# Designing a nanobody against an Actinomycetes response regulator

The target is a two-component system response regulator from Actinomycetes, possibly a single domain of it.

Target sequence: MIRVQVVDDHALVREGIALILGARPDLDVVGQYASGPELLTSSVDADVVLLDLYLPGMDGLEVLRRLGPASPRVLMLTTVGRPREIREALSAGAAGFVLKDSSGDELAAAVRAAHQGVTALSPAVASALGAGGSLTPRERDVLELLGDGLSNKDIAVRLRLAERTVKVHVGNVLAKLGVTSRTQAALVARDR

Starting nanobody, numbered sequentially: EVQLQASGGGFVQPGGSLRLSCAASGSTSSIYAMGWFRQAPGKEREFVSAIFFDPEGKSYYADSVKGRFTISRDNSKNTVYLQMNSLRAEDTATYYCAPGLPRWGLRRSYYWGQGTQVTVSS

Predicted starting complex, target first:
């Protein structure tokens, strides 16, 4: 019923997604492609395209821009949900943004949502977008110093806080950004 | 409707060269790219190369042909060429061309056609 194309330069990822989605009676994977140029010169119609953000040669944002905002609906697929990349893809007309390590149920739900015209964001991606606007001023200070590579002890010295207070701020920043490690938070800080 | 005609195939020895042509006719004003695909007997159709028509347009190649094949176009015509050098037995296939077209709610219909046969053998 819903015709799906999958674009990823890694054959196992591409084949795994096709197997997972193809197990649902309402989803039909009608094409698998290793690159943007291959997709863009294909003659196969689809309702939804799952598009890897990181493709060699022609990257996923360029493919998205060439497909345009109307049809097919484009779900971006990535390993990391960086807020800058998410915002760029949505501004270019992406119907949603999901992580490659999403469950089969999450991927299928995102495909169905995109087909219905609803913006499809995995929970981790949605949290990353929302958290960036809700940080307190002190939490922003902490995030900036995480991006500079400082330890909790060094942050405590810099901001004139107790180390335990910094630990609480770091925890709140991780939660609000929807990430699980300070390395991921540091990457978010650098992409702002 | 867009119609594509691939030509220029033939017999060649390993290490030889061939040049394929793909001419587009019909409603060609919306074509923004042309691609080459190939299919050997018993194998899936695979991507070979594509060229994009925008002013910054780039050429793209499958890893298996990079450095040996060159795609080009005649800007005064809707014709694209594939120069194939250093041909190997593994390049033996039927070669097809396909257009990049907008997908704006229109059902794209494209007939791959007969393609053009390339045979590389000693």
């Amino acid at each position: 019923m819903i015709r799906v194309q999958v674009v990823d330069d890694h054959a196992l990822v591409r084949e795994g997604i096709a197997l997972i989605l193809g197990a649902r009676p309402d989803l039909d994977v009608v094409g698998q492609y290793a690159s943007g140029p291959e997709l863009l010169t294909s003659s196969v119609d689809a309702d939804v395209v799952l598009l890897d953000l990181y493709l060699p040669g022609m990257d996923g944002l360029e493919v998205l821009r060439r497909l345009g905002p109307a049809s097919p609906r484009v779900l971006m697929l990535t390993t990391v949900g960086r807020p800058r990349e998410i915002r760029e893809a949505l501004s270019a007309g992406a119907a949603g943004f999901v992580l490659k390590d999403s469950s089969g149920d999450e991927l299928a739900a995102a495909v169905r949502a995109a087909h219905q015209g609803v913006t499809a964001l995995s929970p981790a991606v949605a949290s990353a977008l929302g958290a960036g606007g809700s940080l307190t001023p002190r939490e922003r200070d902490v995030l900036e110093l995480l991006g500079d590579g400082l330890s909790n002890k060094d942050i405590a010295v810099r901001l004139r806080l107790a180390e335990r207070t910094v630990k609480v701020h770091v925890g709140n920043v991780l939660a609000k950004l929807g990430v699980t490690s300070r390395t991921q938070a540091a990457l978010v800080a650098r992409d702002r | 409707e867009v119609q594509l005609q691939a030509s220029g195939g033939g017999f060649v020895q390993p290490g030889g060269s061939l040049r394929l042509s793909c001419a587009a006719s019909g409603s060609t004003s919306s074509i923004y790219a042309m691609g080459w695909f190939r299919q050997a007997p018993g194998k899936e159709r695979e991507f070979v190369s594509a060229i994009f028509f925008d002013p910054e347009g780039k050429s793209y190649y499958a890893d298996s042909v990079k450095g040996r094949f060159t795609i080009s176009r005649d800007n005064s015509k809707n014709t694209v060429y594939l120069q194939m050098n250093s041909l190997r037995a593994e390049d033996t296939a039927t070669y097809y061309c396909a257009p990049g077209l907008p997908r704006w709610g229109l059902r794209r219909s494209y007939y791959w056609g007969q393609g053009t046969q390339v045979t590389v053998s000693s």

Every structure and outcome here is computed, and none is measured.

## Step 1: Tyr32Met and Phe53Leu

The way I see it, Tyr32Met with Phe53Leu is a large predicted loss for binding against the starting design. Binder Tyr32, in CDR1, only grazes target Leu40, and Phe53, in CDR2, has no lasting target contact. With both rings replaced by aliphatic chains, the nanobody cannot be placed reliably on the target. Such sparse contacts do not explain the loss.

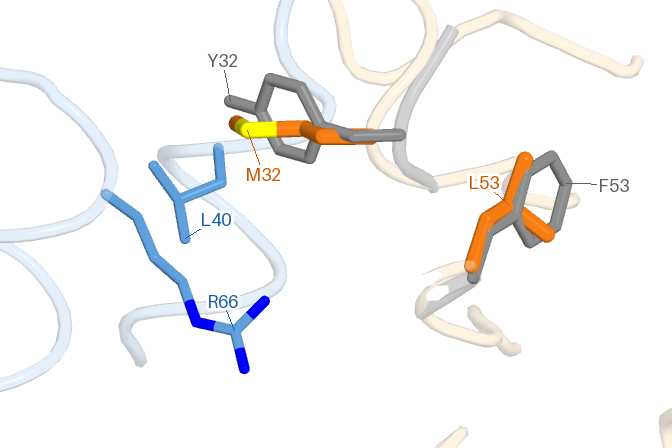
Tyr32Met and Phe53Leu, with old side chains in gray, new ones in orange, and target Leu40 and Arg66 in blue. The close-ups each come from a single predicted structure, whose polar contacts are dashed; the text follows the consensus of the predictions, so the two can differ.

## Step 2: Phe52Trp and Arg107His

Phe52Trp with Arg107His leaves the nanobody a much weaker predicted binder than the current lead, still the starting design. Binder Phe52, in CDR2, rests against target Pro37, Leu40, Met58 and Arg66, a largely nonpolar patch suited to a phenyl ring. Binder Arg107, in CDR3, lies near the similarly charged target Arg3.

Histidine should ease that repulsion, yet no convincing complex emerges. Tryptophan may be too bulky for the patch, although either replacement could be responsible.

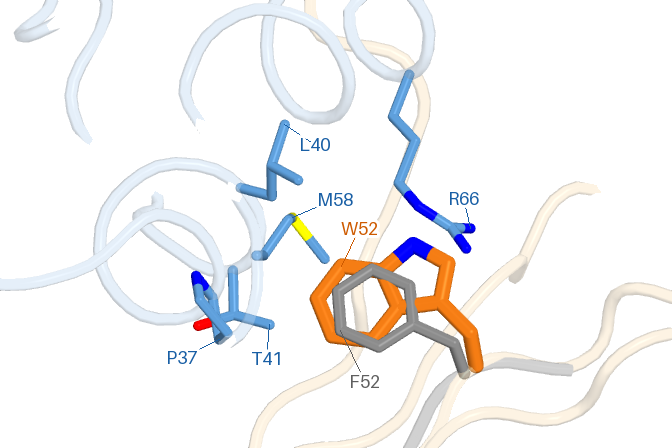
Phe52Trp with target Pro37, Leu40, Thr41, Met58 and Arg66.

## Step 3: Tyr32Asp and Tyr110Phe

The complex with the Tyr32Asp and Tyr110Phe variant is predicted to be far less tight than that of the current lead. Binder Tyr110, in CDR3, lies against target Ser43, and phenylalanine keeps its ring but drops the hydroxyl. Aspartate at binder position 32 would bring a charge near nonpolar target Leu40. Either could be costly, but the variant's placement is too uncertain to tell.

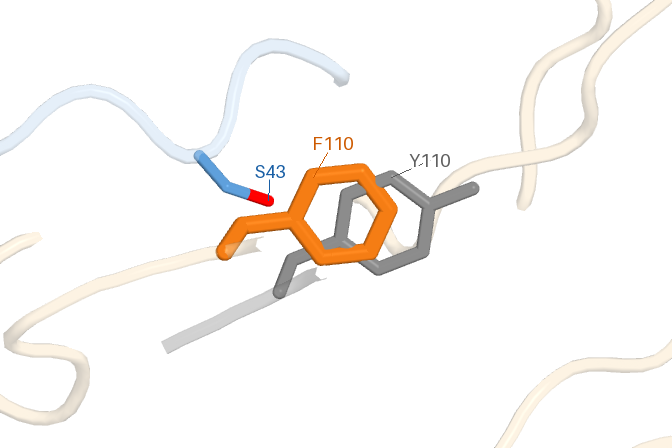
Tyr110Phe with target Ser43.

## Step 4: Gly35Gln and Gly100Gln

The predicted effect of Gly35Gln with Gly100Gln is sharply reduced target engagement. Binder Gly35, in CDR1, brushes target Thr41, while Gly100, in CDR3, brushes target Leu40 and Thr41. The variant has no dependable binding mode. Glycine takes little room and allows unusual backbone angles, so the glutamines may crowd the interface or distort the binder.

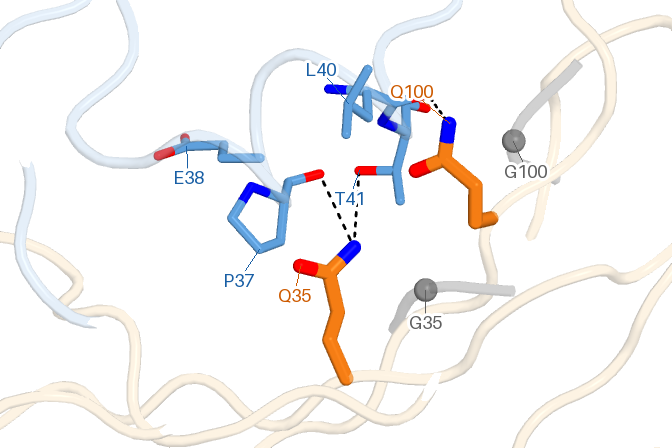
Gly35Gln and Gly100Gln with target Pro37, Glu38, Leu40 and Thr41.

## Step 5: Phe52Glu and Arg107Asn

The Phe52Glu and Arg107Asn variant is expected to lose much of the current lead's affinity. Glutamate could in principle pair with target Arg66, but it offers little to the nonpolar Pro37, Leu40 and Met58 of the same patch. Asparagine removes the charge near target Arg3, yet no clear arrangement results. Losing the phenyl ring is a plausible cause, though binder positions 52 and 107 again change together.

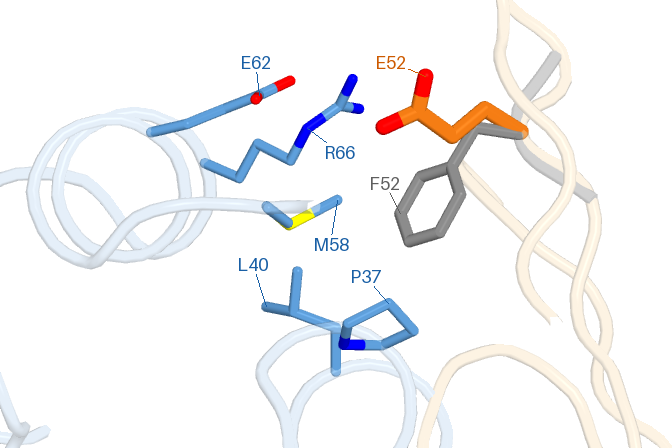
Phe52Glu, laid onto the earlier design's pose, with target Pro37, Leu40, Met58, Glu62 and Arg66.

## Step 6: Arg103Leu and Tyr110Lys

I'd call Arg103Leu with Tyr110Lys a heavy loser for predicted binding. Binder Arg103, in CDR3, hydrogen-bonds to target Gln5, Ser42 and the Leu39 backbone, and leans on target Leu67 and Pro72. A leucine side chain cannot make those bonds, and lysine at binder position 110 removes the ring beside target Ser43. Both may contribute, but there is no trustworthy complex to inspect.

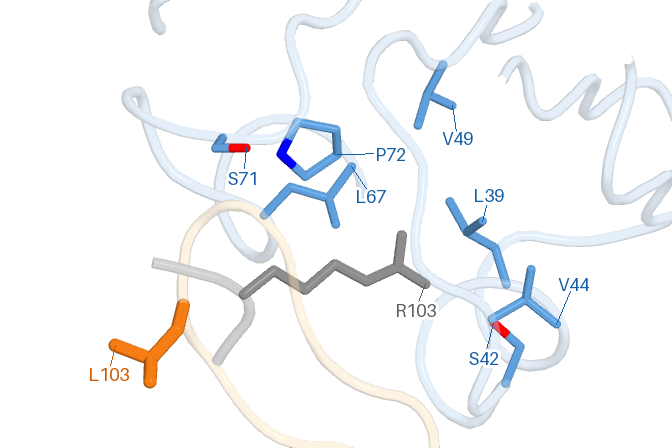
Arg103Leu, laid onto the earlier design's pose, with target residues including Leu39, Ser42, Leu67 and Pro72.

## Step 7: Met34Phe and Tyr110Met

As I read the prediction, Met34Phe with Tyr110Met is a major loss for binding. Binder Met34, in CDR1, hardly reaches target Thr41, and the variant's contacts cannot be assigned. This position usually faces a nanobody's core, so a rigid ring might disturb the fold. Giving up the tyrosine against target Ser43 is another possible cause.

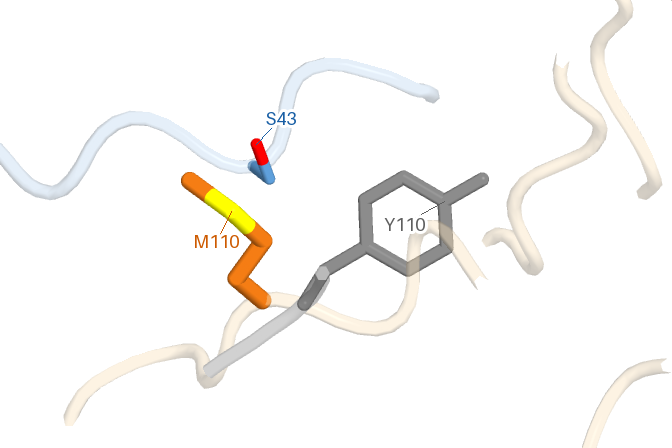
Tyr110Met with target Ser43.

## Step 8: Asp54Asn and Arg108Leu

Asp54Asn with Arg108Leu leaves the nanobody a far weaker binder, as modelled. Binder Asp54, in CDR2, forms a salt bridge with target Arg66, which neutral asparagine cannot preserve. Binder Arg108, in CDR3, hydrogen-bonds to the backbone of target Ser42 and, through its own backbone, to target Asp45. Leucine could keep only the latter bond. These polar losses may be why the variant finds no well-defined position.

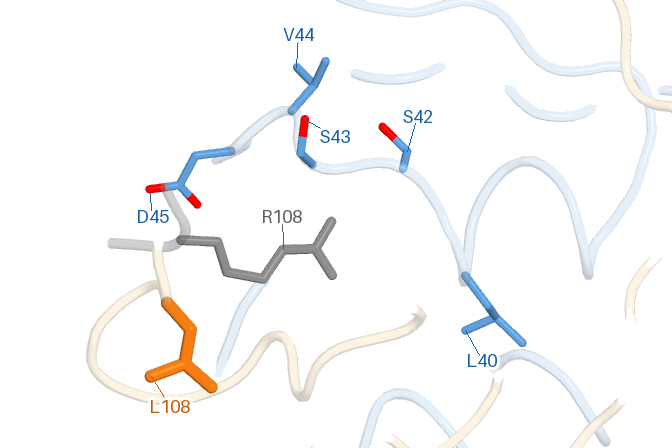
Arg108Leu with target Leu40, Ser42, Ser43, Val44 and Asp45.

## Step 9: Tyr32Met and Pro102Lys

The Tyr32Met and Pro102Lys variant is predicted to bind more tightly than the current lead, and both replacements carry forward. Binder Met32 settles against target Leu40, which tyrosine only grazed, and a flexible nonpolar chain suits a leucine partner. At CDR3 position 102, neither proline nor lysine holds a target contact, though removing proline may let the loop rearrange. Binder Arg103 loses its hydrogen bonds to target Gln5, Leu39 and Ser42, so these appear dispensable here.

Tyr32Met also appears in step 1, with the opposite outcome. The accompanying replacement evidently matters, and methionine cannot take the credit alone.

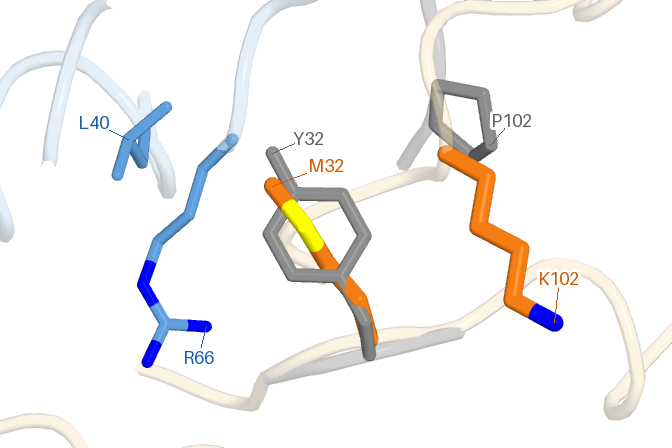
Tyr32Met and Pro102Lys with target Leu40 and Arg66.

## Step 10: Phe52Tyr and Ala98Gly

The computed effect of Phe52Tyr with Ala98Gly is greatly reduced engagement relative to the new lead. Tyrosine adds a hydroxyl to the ring that covers target Pro37, Leu40, Met58 and Arg66. Binder Ala98, at the base of CDR3, just reaches target Thr41. The variant cannot be positioned with confidence, perhaps because the hydroxyl fits poorly or because glycine loosens the loop.

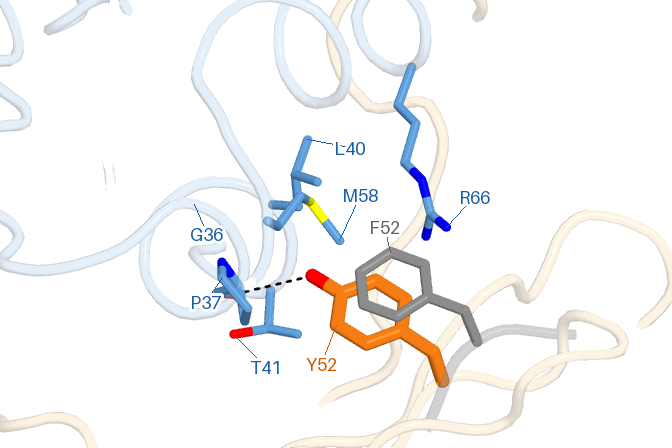
Phe52Tyr with target residues including Pro37, Leu40, Met58 and Arg66.

## Step 11: Arg103Tyr and Arg108Ile

The Arg103Tyr and Arg108Ile variant is expected to lose affinity. In the current lead, binder Arg103 lies against target Leu67, Ser71 and Pro72, while binder Arg108 skims target Ser43 and Asp45. Neither new side chain keeps a steady contact. Binder Trp104 gains packing with target Leu39 and Leu67, and binder Tyr60 with target Gly57, but this apparently does not compensate.

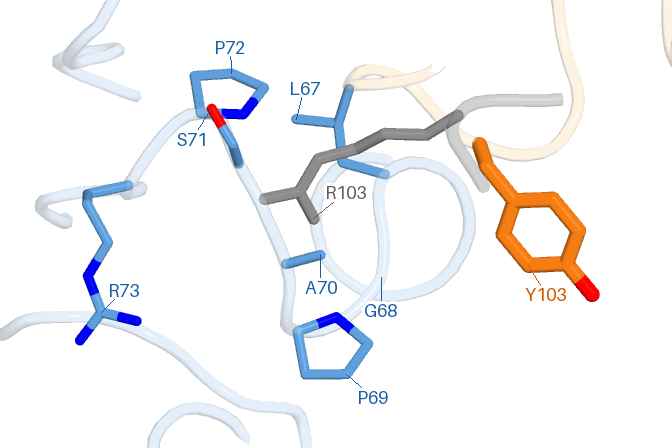
Arg103Tyr with the target stretch from Leu67 to Arg73.

## Step 12: Leu101Phe and Gly105Arg

I'd call Leu101Phe with Gly105Arg a predicted winner for binding, and this variant becomes the current lead. Both positions are in CDR3. Phenylalanine, like leucine before it, only grazes target Leu40, and position 105 has no stable contact before or after.

The contacts change next door. Binder Trp104 now presses against target Gln5 and Leu39 and hydrogen-bonds to target Asp45, while binder Arg103 leaves target Leu67. The pair may reshape the loop to present tryptophan, which offers both a broad packing face and a hydrogen-bond donor.

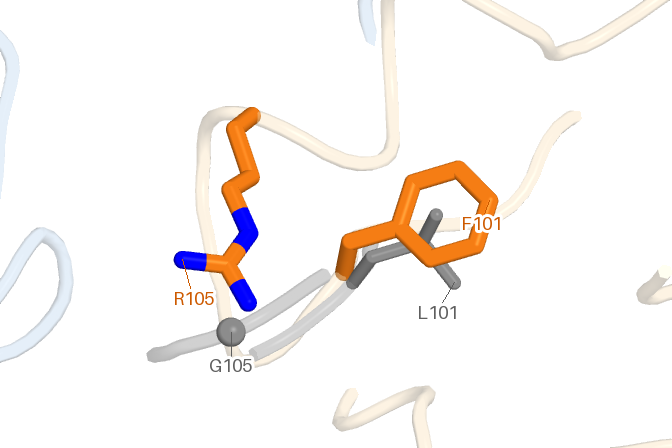
Leu101Phe and Gly105Arg, with the old binder laid onto the new pose and no target residue near enough to draw.

## Step 13: Met32Tyr and Ala33His

To my eye, Met32Tyr with Ala33His is a large loss for predicted binding. Binder Met32 fits against target Leu40 and Arg66, whereas the restored tyrosine merely brushes Arg66. At neighbouring CDR1 position 33, alanine only skims target Thr41, but histidine takes up contact with target Leu40.

The nanobody also shifts. Its Phe37 moves from target Thr41 to Pro37, its Phe47 trades target Glu38 for Gly57, and its Phe52 loses target Pro37. A salt bridge appears between binder Glu44 and target Arg14. Added bulk in CDR1 may push the binder into this less favorable position.

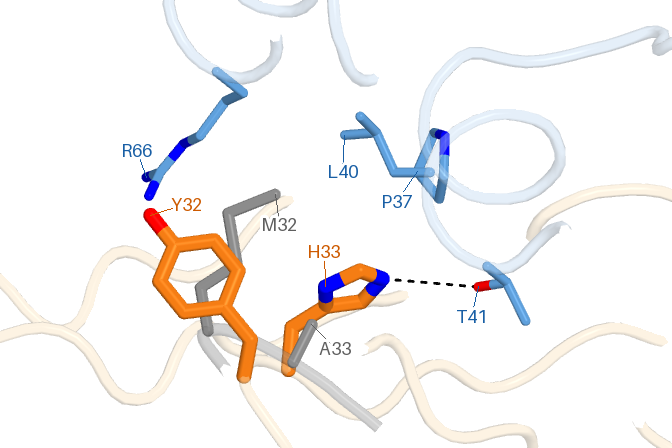
Met32Tyr and Ala33His with target Pro37, Leu40, Thr41 and Arg66.

## Step 14: Met34Val and Arg103Asp

Met34Val with Arg103Asp leaves the nanobody about as good a predicted binder, and the current lead stays. Valine, like methionine, scarcely meets target Thr41. Binder Arg103 by now has no persistent contact, nor does aspartate, which may explain why reversing the charge is tolerated. Binder Trp104 loses packing with target Gln5 and Val49, and binder Arg107 with target Val44, at no evident net cost.

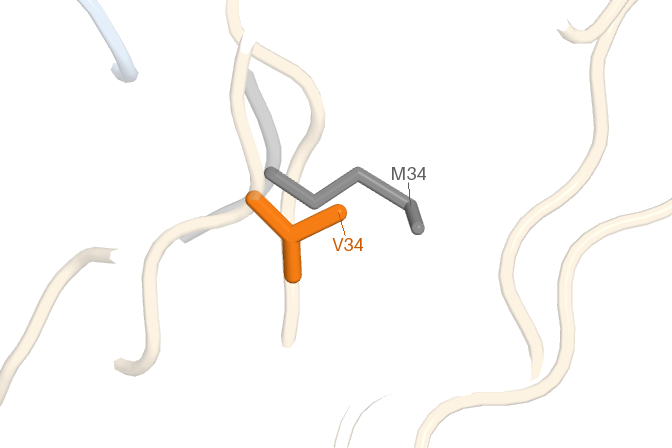
Met34Val, with no target residue near enough to draw.

## Step 15: Asp54Tyr and Pro99Thr

The complex with the Asp54Tyr and Pro99Thr variant is modelled as far less tight than that of the current lead. Tyrosine cannot maintain the salt bridge to target Arg66. Binder Pro99 lightly touches target Leu40 and Thr41 and may brace CDR3. Losing either the charge or the rigidity could explain why no reliable complex emerges.

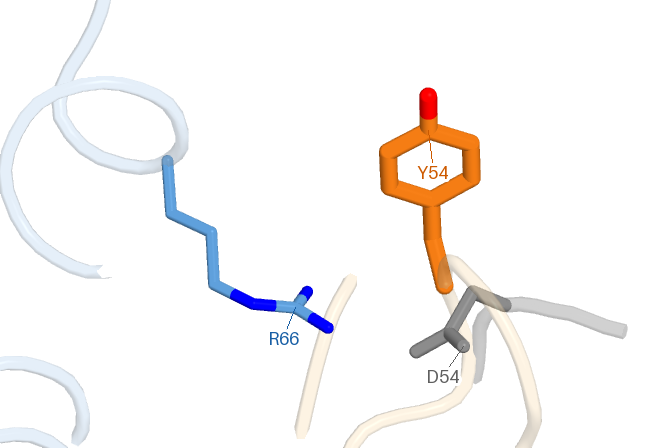
Asp54Tyr, laid onto the earlier design's pose, with target Arg66.

## What this target wants from a binder

The best design comes from step 12 and carries Tyr32Met, Leu101Phe, Pro102Lys and Gly105Arg. It is predicted to bind far better than the starting nanobody, with a confidently modelled interface.

Final sequence: EVQLQASGGGFVQPGGSLRLSCAASGSTSSIMAMGWFRQAPGKEREFVSAIFFDPEGKSYYADSVKGRFTISRDNSKNTVYLQMNSLRAEDTATYYCAPGFKRWRLRRSYYWGQGTQVTVSS

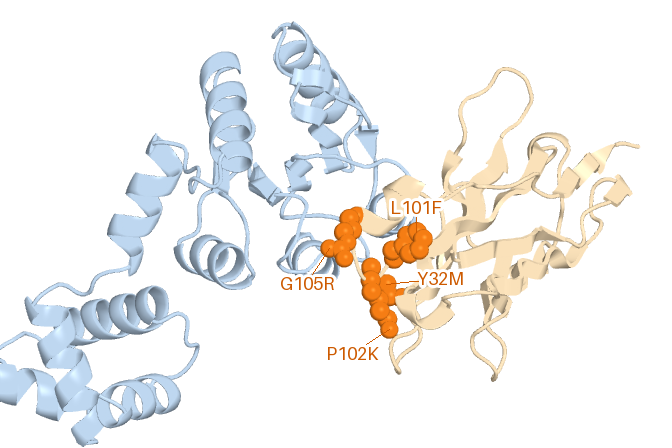
The whole final complex, with the target in pale blue, the binder in pale orange, and side chains that differ from the start as orange spheres.

The predictions favor nonpolar cover over the target helix from Pro37 to Thr41 and nearby Met58, supplied by binder Met32, Phe52 and framework residues Phe37, Phe47 and Tyr60. Beside this patch, they favor an acidic binder Asp54 paired with target Arg66.

In CDR3 they favor large side chains that both pack and hydrogen-bond. Binder Trp104 sits among target Gln5, Leu39, Val49, Leu67, Ser71 and Pro72 and bonds to Asp45. Binder Arg107 bonds to the target backbone at Leu39, Ser42 and Val44. Binder Arg108 forms a salt bridge with target Asp45 despite nearby target Arg3, and framework Trp112 engages target Ser43. Loop positions with little direct contact also seem to matter, perhaps by orienting these side chains.

The predictions disfavor variants that replace binder Phe52, Asp54 or Tyr110, or add bulk at Ala33, Gly35 or Gly100. Since every replacement is tested with a partner, each of these cautions remains an inference.